Substitutions in a nanobody designed against a Theionarchaea endonuclease-like protein

The target was a PD-(D/E)XK endonuclease-like domain-containing protein from unclassified Theionarchaea.

Target sequence, possibly a single domain: MRMEKTFYHGIPYTFLFDEKKIKESENHHKGKFLTYSQNLLETRLPDGFSHPPRASRMRFPRLKCYEIDHPLREFAQYAHRVSLEGSRHERMETFLMLSDRASVAVEVPVWMTPKESQLFDSNLTGHIDLVRLTDKIEIWDYKPYASREIFACCQVYWYCRMLSTRLRIDIDEFRCGFFDAYNVYVIEPEYVPFQKTLKDYF

Starting nanobody, numbered sequentially: QVQLQESGGGLVQPGGSLRLSCAASGSIPDILYIGWYRQVPGKERELVATISVIGETDFADSARGRFTISRGNAKNTVYLQMNNLKPEDTAVYYCWSVDLSDLNGDTWGQGTQVTVSS

Predicted structure:
Amino acid sequence: MRMEKTFYHGIPYTFLFDEKKIKESENHHKGKFLTYSQNLLETRLPDGFSHPPRASRMRFPRLKCYEIDHPLREFAQYAHRVSLEGSRHERMETFLMLSDRASVAVEVPVWMTPKESQLFDSNLTGHIDLVRLTDKIEIWDYKPYASREIFACCQVYWYCRMLSTRLRIDIDEFRCGFFDAYNVYVIEPEYVPFQKTLKDYF
Amino acid sequence: QVQLQESGGGLVQPGGSLRLSCAASGSIPDILYIGWYRQVPGKERELVATISVIGETDFADSARGRFTISRGNAKNTVYLQMNNLKPEDTAVYYCWSVDLSDLNGDTWGQGTQVTVSS
Repeated sequence: MRMEKTFYHGIPYTFLFDEKKIKESENHHKGKFLTYSQNLLETRLPDGFSHPPRASRMRFPRLKCYEIDHPLREFAQYAHRVSLEGSRHERMETFLMLSDRASVAVEVPVWMTPKESQLFDSNLTGHIDLVRLTDKIEIWDYKPYASREIFACCQVYWYCRMLSTRLRIDIDEFRCGFFDAYNVYVIEPEYVPFQKTLKDYF
Repeated sequence: QVQLQESGGGLVQPGGSLRLSCAASGSIPDILYIGWYRQVPGKERELVATISVIGETDFADSARGRFTISRGNAKNTVYLQMNNLKPEDTAVYYCWSVDLSDLNGDTWGQGTQVTVSS
């Protein structure tokens, strides 16, 4: 069953998740993700979702990304051949939710409070384009020109940290990256030197 | 509207094999996601196997290693090869698909009976 809620933060963001796919996943943490997703239907998001700091504006830390072979490239190629309604992002997200068994949620709100981050004076916030459940919790950002991206690794790193915080799941249970129809890039978030880079950001 | 028609069910002895077929017809040339569910009377339908448009497969634990799923050359037909069948595999098997012509809809076949008994 697909469940959705629209959040209004200057513009609308429609969070959507599929309970059936989550329940049928073999990921050990599916229950935590299902509970988080269900609670979001009744949750007021923290202040800061309509203004900085947001993960999409982060330029730090500067991370190495690795190109990999991943099913998302092939799904993205197929999505371009199919006529769907909406913006480029909406069409890709709709296609993946319909055609990819592992794609369980889109536009997922995440955050870290000042106490949780111990780096910012206000909430860090974001919306994850796509969550997939495999042997890992996969966090993906769709970037139509992925090979030209400079800061996408930073953005997905912060999505990973925020979701890890919300779920209380170790960061080594995650895989995160960004993709288009030509390339898929990932980082290994458990190896990122957190504290030194954040102090240099500002 | 997509229509799904199953075939290949029947009676088989334990340890035997069956091959189920699902033929898709109607207005959809590309089936994005197709698979098989099964139902024992009095229980909910449960996933058996799925195959995506890009050929990725997924299996329930009860089927993994014994069943395989594949598409035909024209991609309008899906096969479930069931090997080493057990009495616990006795159920009605339903072909199921999601398609782009009905973004919120699932399409179900009529079902085919598989019975595994000595």

All structures and binding outcomes described here were predicted by computation rather than measured.

The first trial introduced T50K+V53N into CDR2, where Thr50 grazed target Arg101 and Val53 packed against target Tyr78. The variant was a poorer predicted binder, and the starting sequence remained the working design. No reliable pose emerged. A lysine beside an arginine or the loss of a nonpolar contact could each have been responsible.

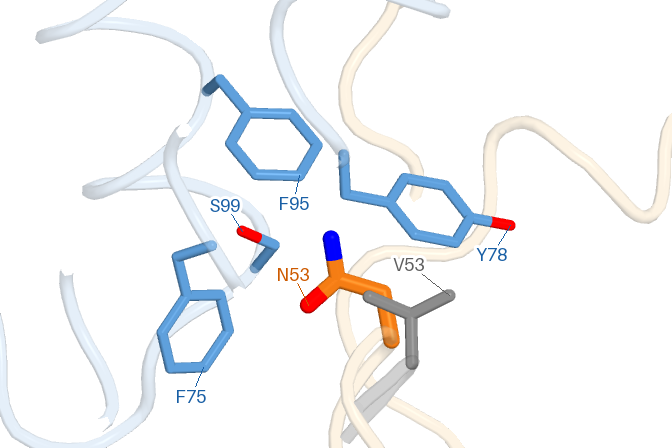
V53N overlaid on the earlier pose near target Phe75, Tyr78 and Phe95, with the old side chain gray, the new one orange and target residues blue. The close-ups each come from a single predicted structure, whose polar contacts are dashed; the description keeps to bonds found in a majority of the models.

Trial 2 tested Y33E in CDR1. Tyr33 lay against target Ser99 and Arg101 and hydrogen-bonded to the latter. The substitution was predicted to be strongly advantageous and entered the working design. Glu33 formed a salt bridge with Arg101, suggesting that an acid suited this basic site better than a neutral ring. Binder Tyr37 gained contacts with target Glu24 and Arg101, and binder Leu32 with target Leu98. Binder Glu56 moved away from the like charge of target Asp100, although the salt bridges from binder Asp58 and Arg64 to target Arg101 and Glu26, respectively, were lost.

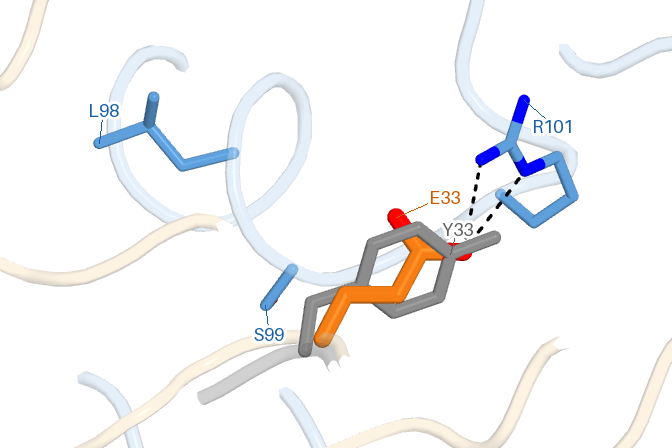
Y33E with target Leu98, Ser99 and Arg101.

In trial 3, N104F replaced a CDR3 asparagine that only brushed target Arg2. The result was a much poorer predicted binder and was set aside. The complex could not be modelled with confidence, and the asparagine's marginal contact did not explain why.

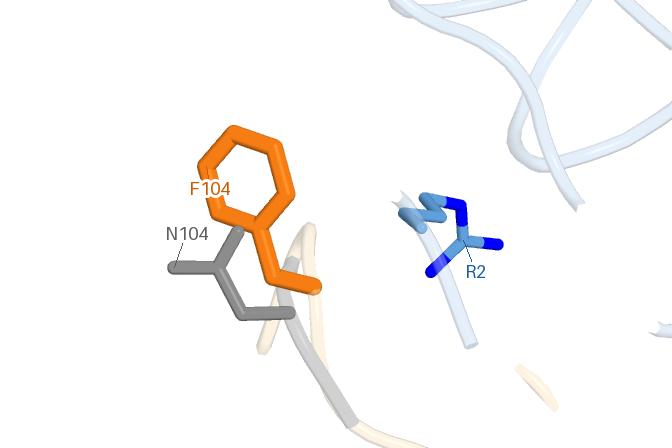
N104F with target Arg2.

Trial 4 combined I54D+L103I. Ile54 in CDR2 packed against target Pro71, Glu74, Phe75 and Tyr78, while Leu103 in CDR3 touched target Leu98 and made a backbone hydrogen bond to target Arg2. The pair was predicted to be severely damaging and was dropped. Its pose was uncertain. Aspartate would plausibly fit badly among nonpolar rings and beside Glu74, but the altered branching at position 103 might also have contributed.

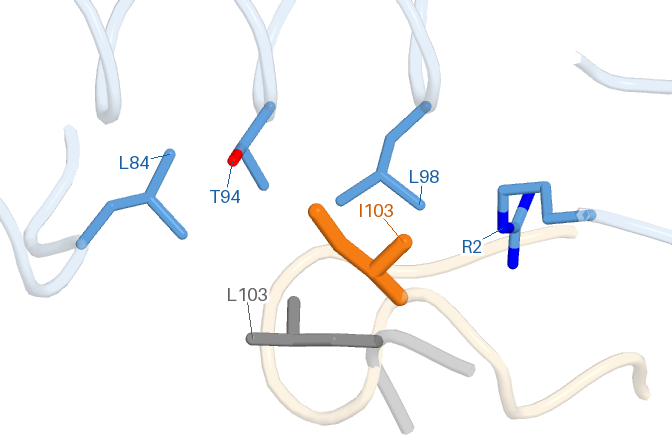
L103I overlaid on the earlier pose near target Arg2, Leu84, Thr94 and Leu98.

Trial 5 applied S52I+I54Q to the same CDR2 patch, where Ser52 rested on target Phe75 alongside Ile54. This variant was a far poorer predicted binder and was not kept. With no dependable pose, crowding at position 52 could not be distinguished from the cost of a polar group at position 54.

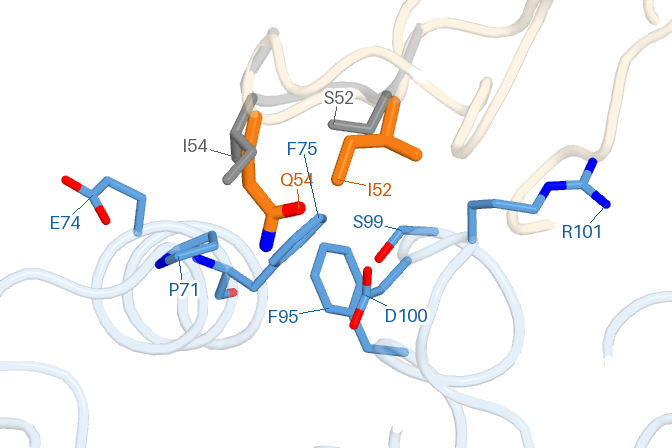
S52I+I54Q overlaid on the earlier pose near target Pro71, Glu74, Phe75 and Phe95.

Trial 6 made L103V alone, shortening the side chain that met target Leu98. It was predicted to be highly damaging, so Leu103 stayed. No convincing binding mode was found. Because valine is also nonpolar, the site probably depended on the particular reach and shape of leucine.

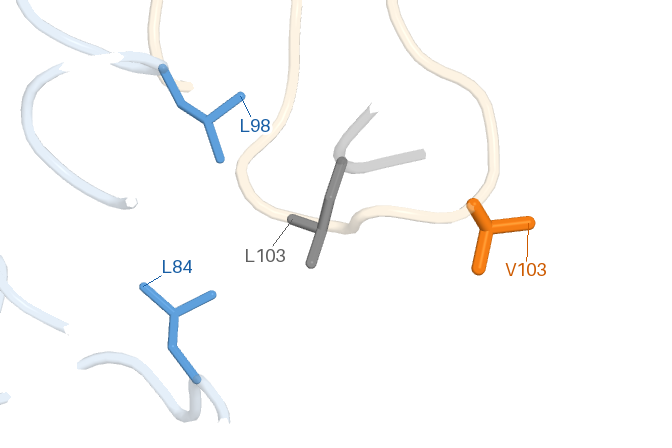
L103V overlaid on the earlier pose near target Leu84 and Leu98.

In trial 7, D106S replaced a CDR3 aspartate at the edge of contact with target Lys20. A much poorer predicted binder resulted, and the working design was unchanged. The variant could not be placed reliably. So faint a contact did not account for the loss, although the charge may have helped near target Lys20 and Arg2.

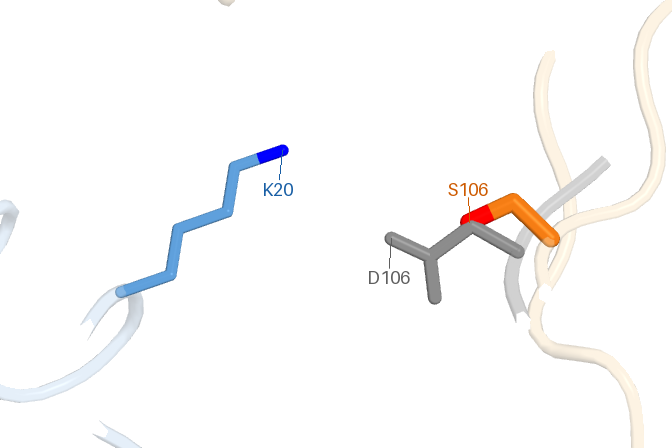
D106S with target Lys20.

Trial 8 tested F59Q at a CDR2 position with no consistent target contact. The substitution was predicted to be tolerated but was not adopted. Gln59 also stayed clear of the target, which probably explained the neutral result.

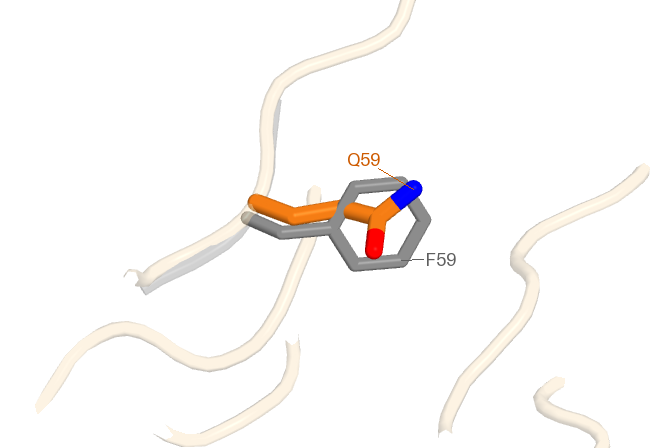
F59Q, with no target residue close enough to be drawn.

Trial 9 introduced V98T in CDR3, where binder Val98 packed against target Leu98. The variant was a better predicted binder and became the working design. Thr98 kept the packing and added a hydrogen bond to the backbone of Leu98. Threonine closely matches valine in shape, so its hydroxyl probably supplied this bond at little steric cost. Binder Glu33 also gained contact with target Ser99, while binder Ile54 lost contact with target Pro71.

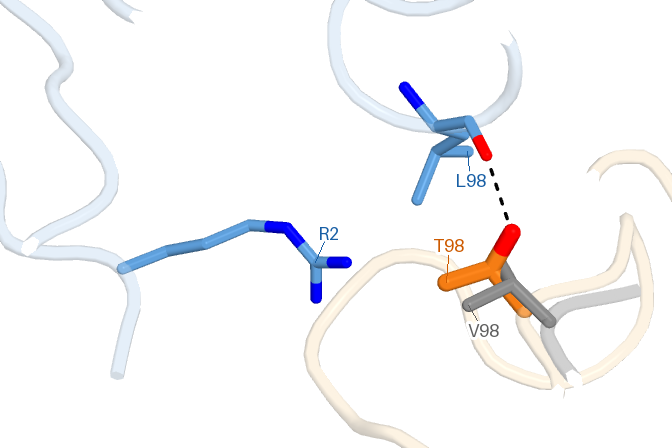
V98T with target Arg2 and Leu98.

Trial 10 paired L32K+L103F. Leu32 in CDR1 lay against target Phe95, Leu98 and Ser99, and Leu103 against target Leu84 and Leu98. Together the substitutions were predicted to be very damaging and were discarded. Lys32 made no lasting contact, whereas Phe103 touched target Arg2, Leu16, Thr94, Met97 and Leu98 and hydrogen-bonded to Arg2 through its backbone. Binder Glu56 again approached target Asp100. Vacating the nonpolar site at position 32 was a plausible cause, but the larger ring at 103 may also have shifted the fit.

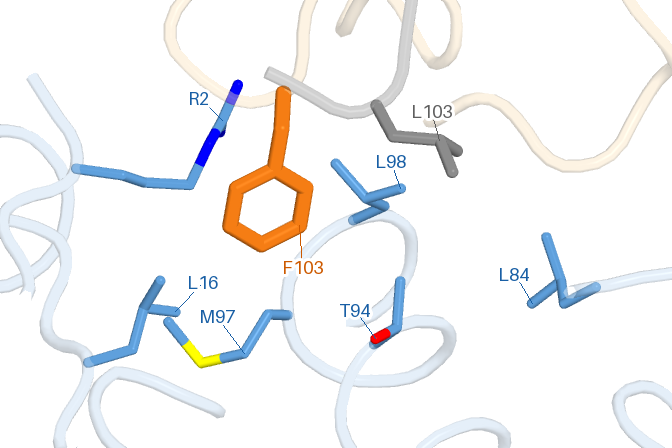
L103F with target Arg2, Leu16, Leu84, Thr94, Met97 and Leu98.

Trial 11 tested L32V+E56Y, altering the same CDR1 leucine and a CDR2 glutamate that touched target Pro71. This gave a better predicted binder, and both substitutions were carried forward. Val32 retained contact with target Leu98 and Ser99, while Tyr56 packed against Pro71 and target Glu74. Replacing an acid with a ring near target Glu74 and Asp100 may have helped, although neither substitution was tested alone.

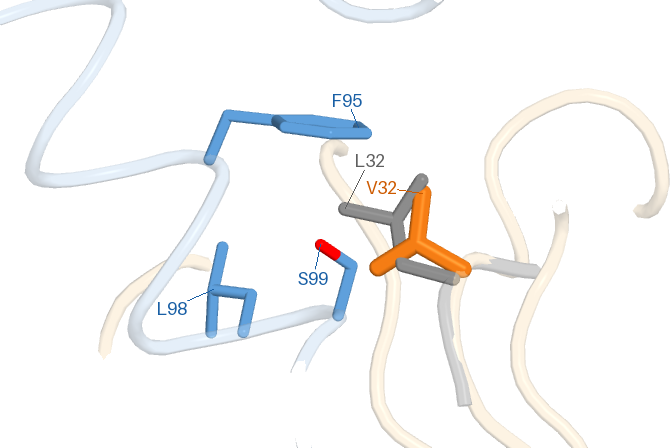
L32V with target Phe95, Leu98 and Ser99.

In trial 12, F59L replaced a phenylalanine that now skimmed target Glu26. It was predicted to be tolerated, and the working design kept Phe59. Leu59 was equally peripheral, consistent with this position contributing little.

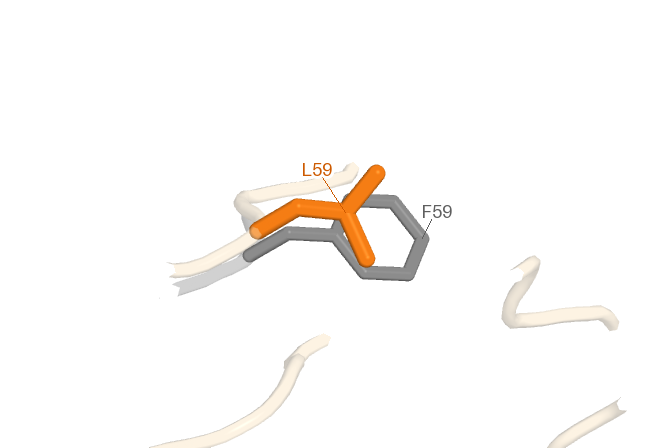
F59L, with no target residue near enough to appear.

Trial 13 combined D58N+N104F. Asp58 in CDR2 packed against target Arg101, and Asn104 still had little contact with target Arg2. The combination was predicted to be advantageous and joined the working design. Asn58 stayed against Arg101, Phe104 spread across target Arg2, Glu4 and Leu16, and the backbone of binder Gly105 hydrogen-bonded to Arg2. The added packing on the target's strands offered a possible explanation. However, N104F alone had been predicted to be very damaging in trial 3, so any benefit apparently depended on D58N or the substitutions adopted in between.

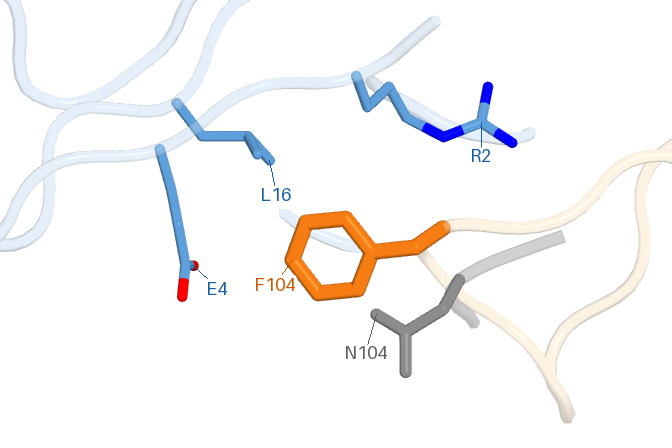
N104F with target Arg2, Glu4 and Leu16.

Trial 14 made T50Q, lengthening the CDR2 residue that grazed target Arg101. The variant was a poorer predicted binder and was not retained. Gln50 and binder Leu47 both packed against Arg101, while binder Glu33 lost contact with target Ser99. A longer side chain may have disturbed the arrangement around the arginine, which would also fit the result with lysine in trial 1.

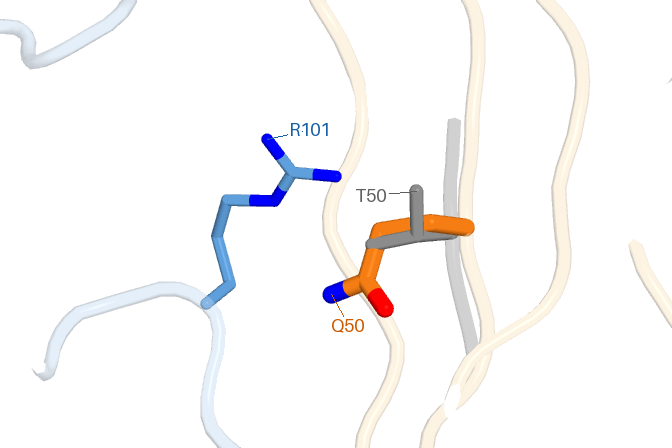
T50Q with target Arg101.

Trial 15 introduced V32Y+I54F. Val32 contacted target Phe95, Leu98 and Ser99, and Ile54 contacted target Glu74, Phe75 and Tyr78. The pair was predicted to be strongly damaging and was rejected. Both rings kept those partners, and Tyr32 also reached target Val82. However, binder Leu100 lost Val82 and binder Val53 lost Phe95, suggesting that one or both rings displaced neighboring residues.

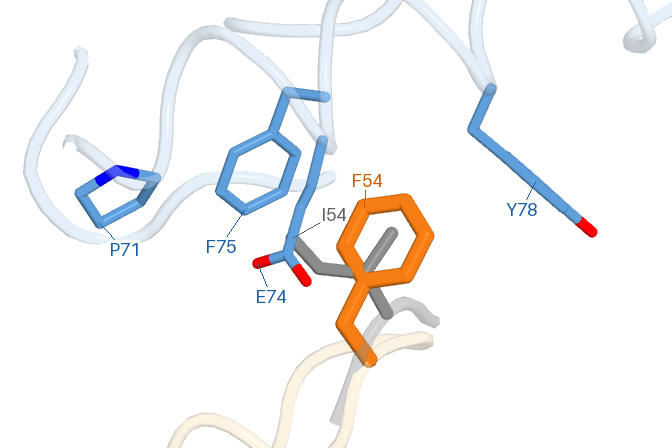
I54F with target Pro71, Glu74, Phe75 and Tyr78.

The best design was that of trial 13, carrying L32V+Y33E+E56Y+D58N+V98T+N104F. It was a far better predicted binder than the starting nanobody and had a confidently modelled interface.

Final sequence: QVQLQESGGGLVQPGGSLRLSCAASGSIPDIVEIGWYRQVPGKERELVATISVIGYTNFADSARGRFTISRGNAKNTVYLQMNNLKPEDTAVYYCWSTDLSDLFGDTWGQGTQVTVSS

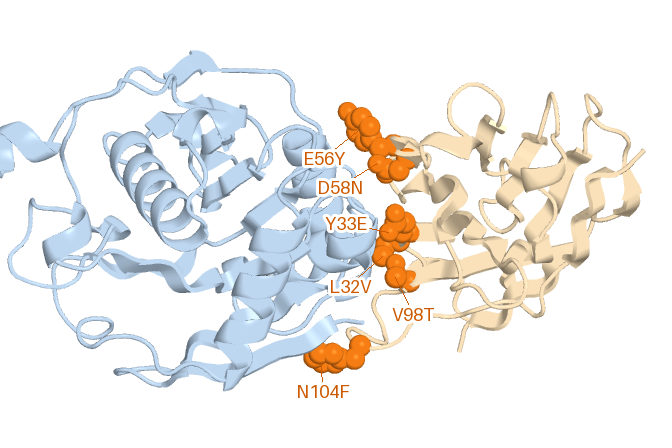
The final complex, with the target pale blue, the binder pale orange and side chains that differ from the start shown as orange spheres.

Overall, the predictions favored an acid at binder position 33 to pair with target Arg101, supported by framework Tyr37, which hydrogen-bonded to target Lys20, Glu24 and Arg101. They favored aliphatic residues at binder positions 32, 53 and 54 against the helical surface around target Phe75, Tyr78, Phe95 and Leu98, flanked by a small Ser52 and an aromatic Tyr56. In CDR3, the preferred residues were Thr98 for the backbone of target Leu98, Leu103 for its side chain, and Asp106, which formed a salt bridge with target Arg2 in the final model. Phe104 was favored only in the later background, together with Asn58, and position 59 accepted both replacements tried.

The predictions argued against lengthening Thr50, shortening Leu103 or removing the acid at 106. Polar, charged or aromatic replacements at positions 32 and 54 also appeared best avoided, although these were tested only in pairs.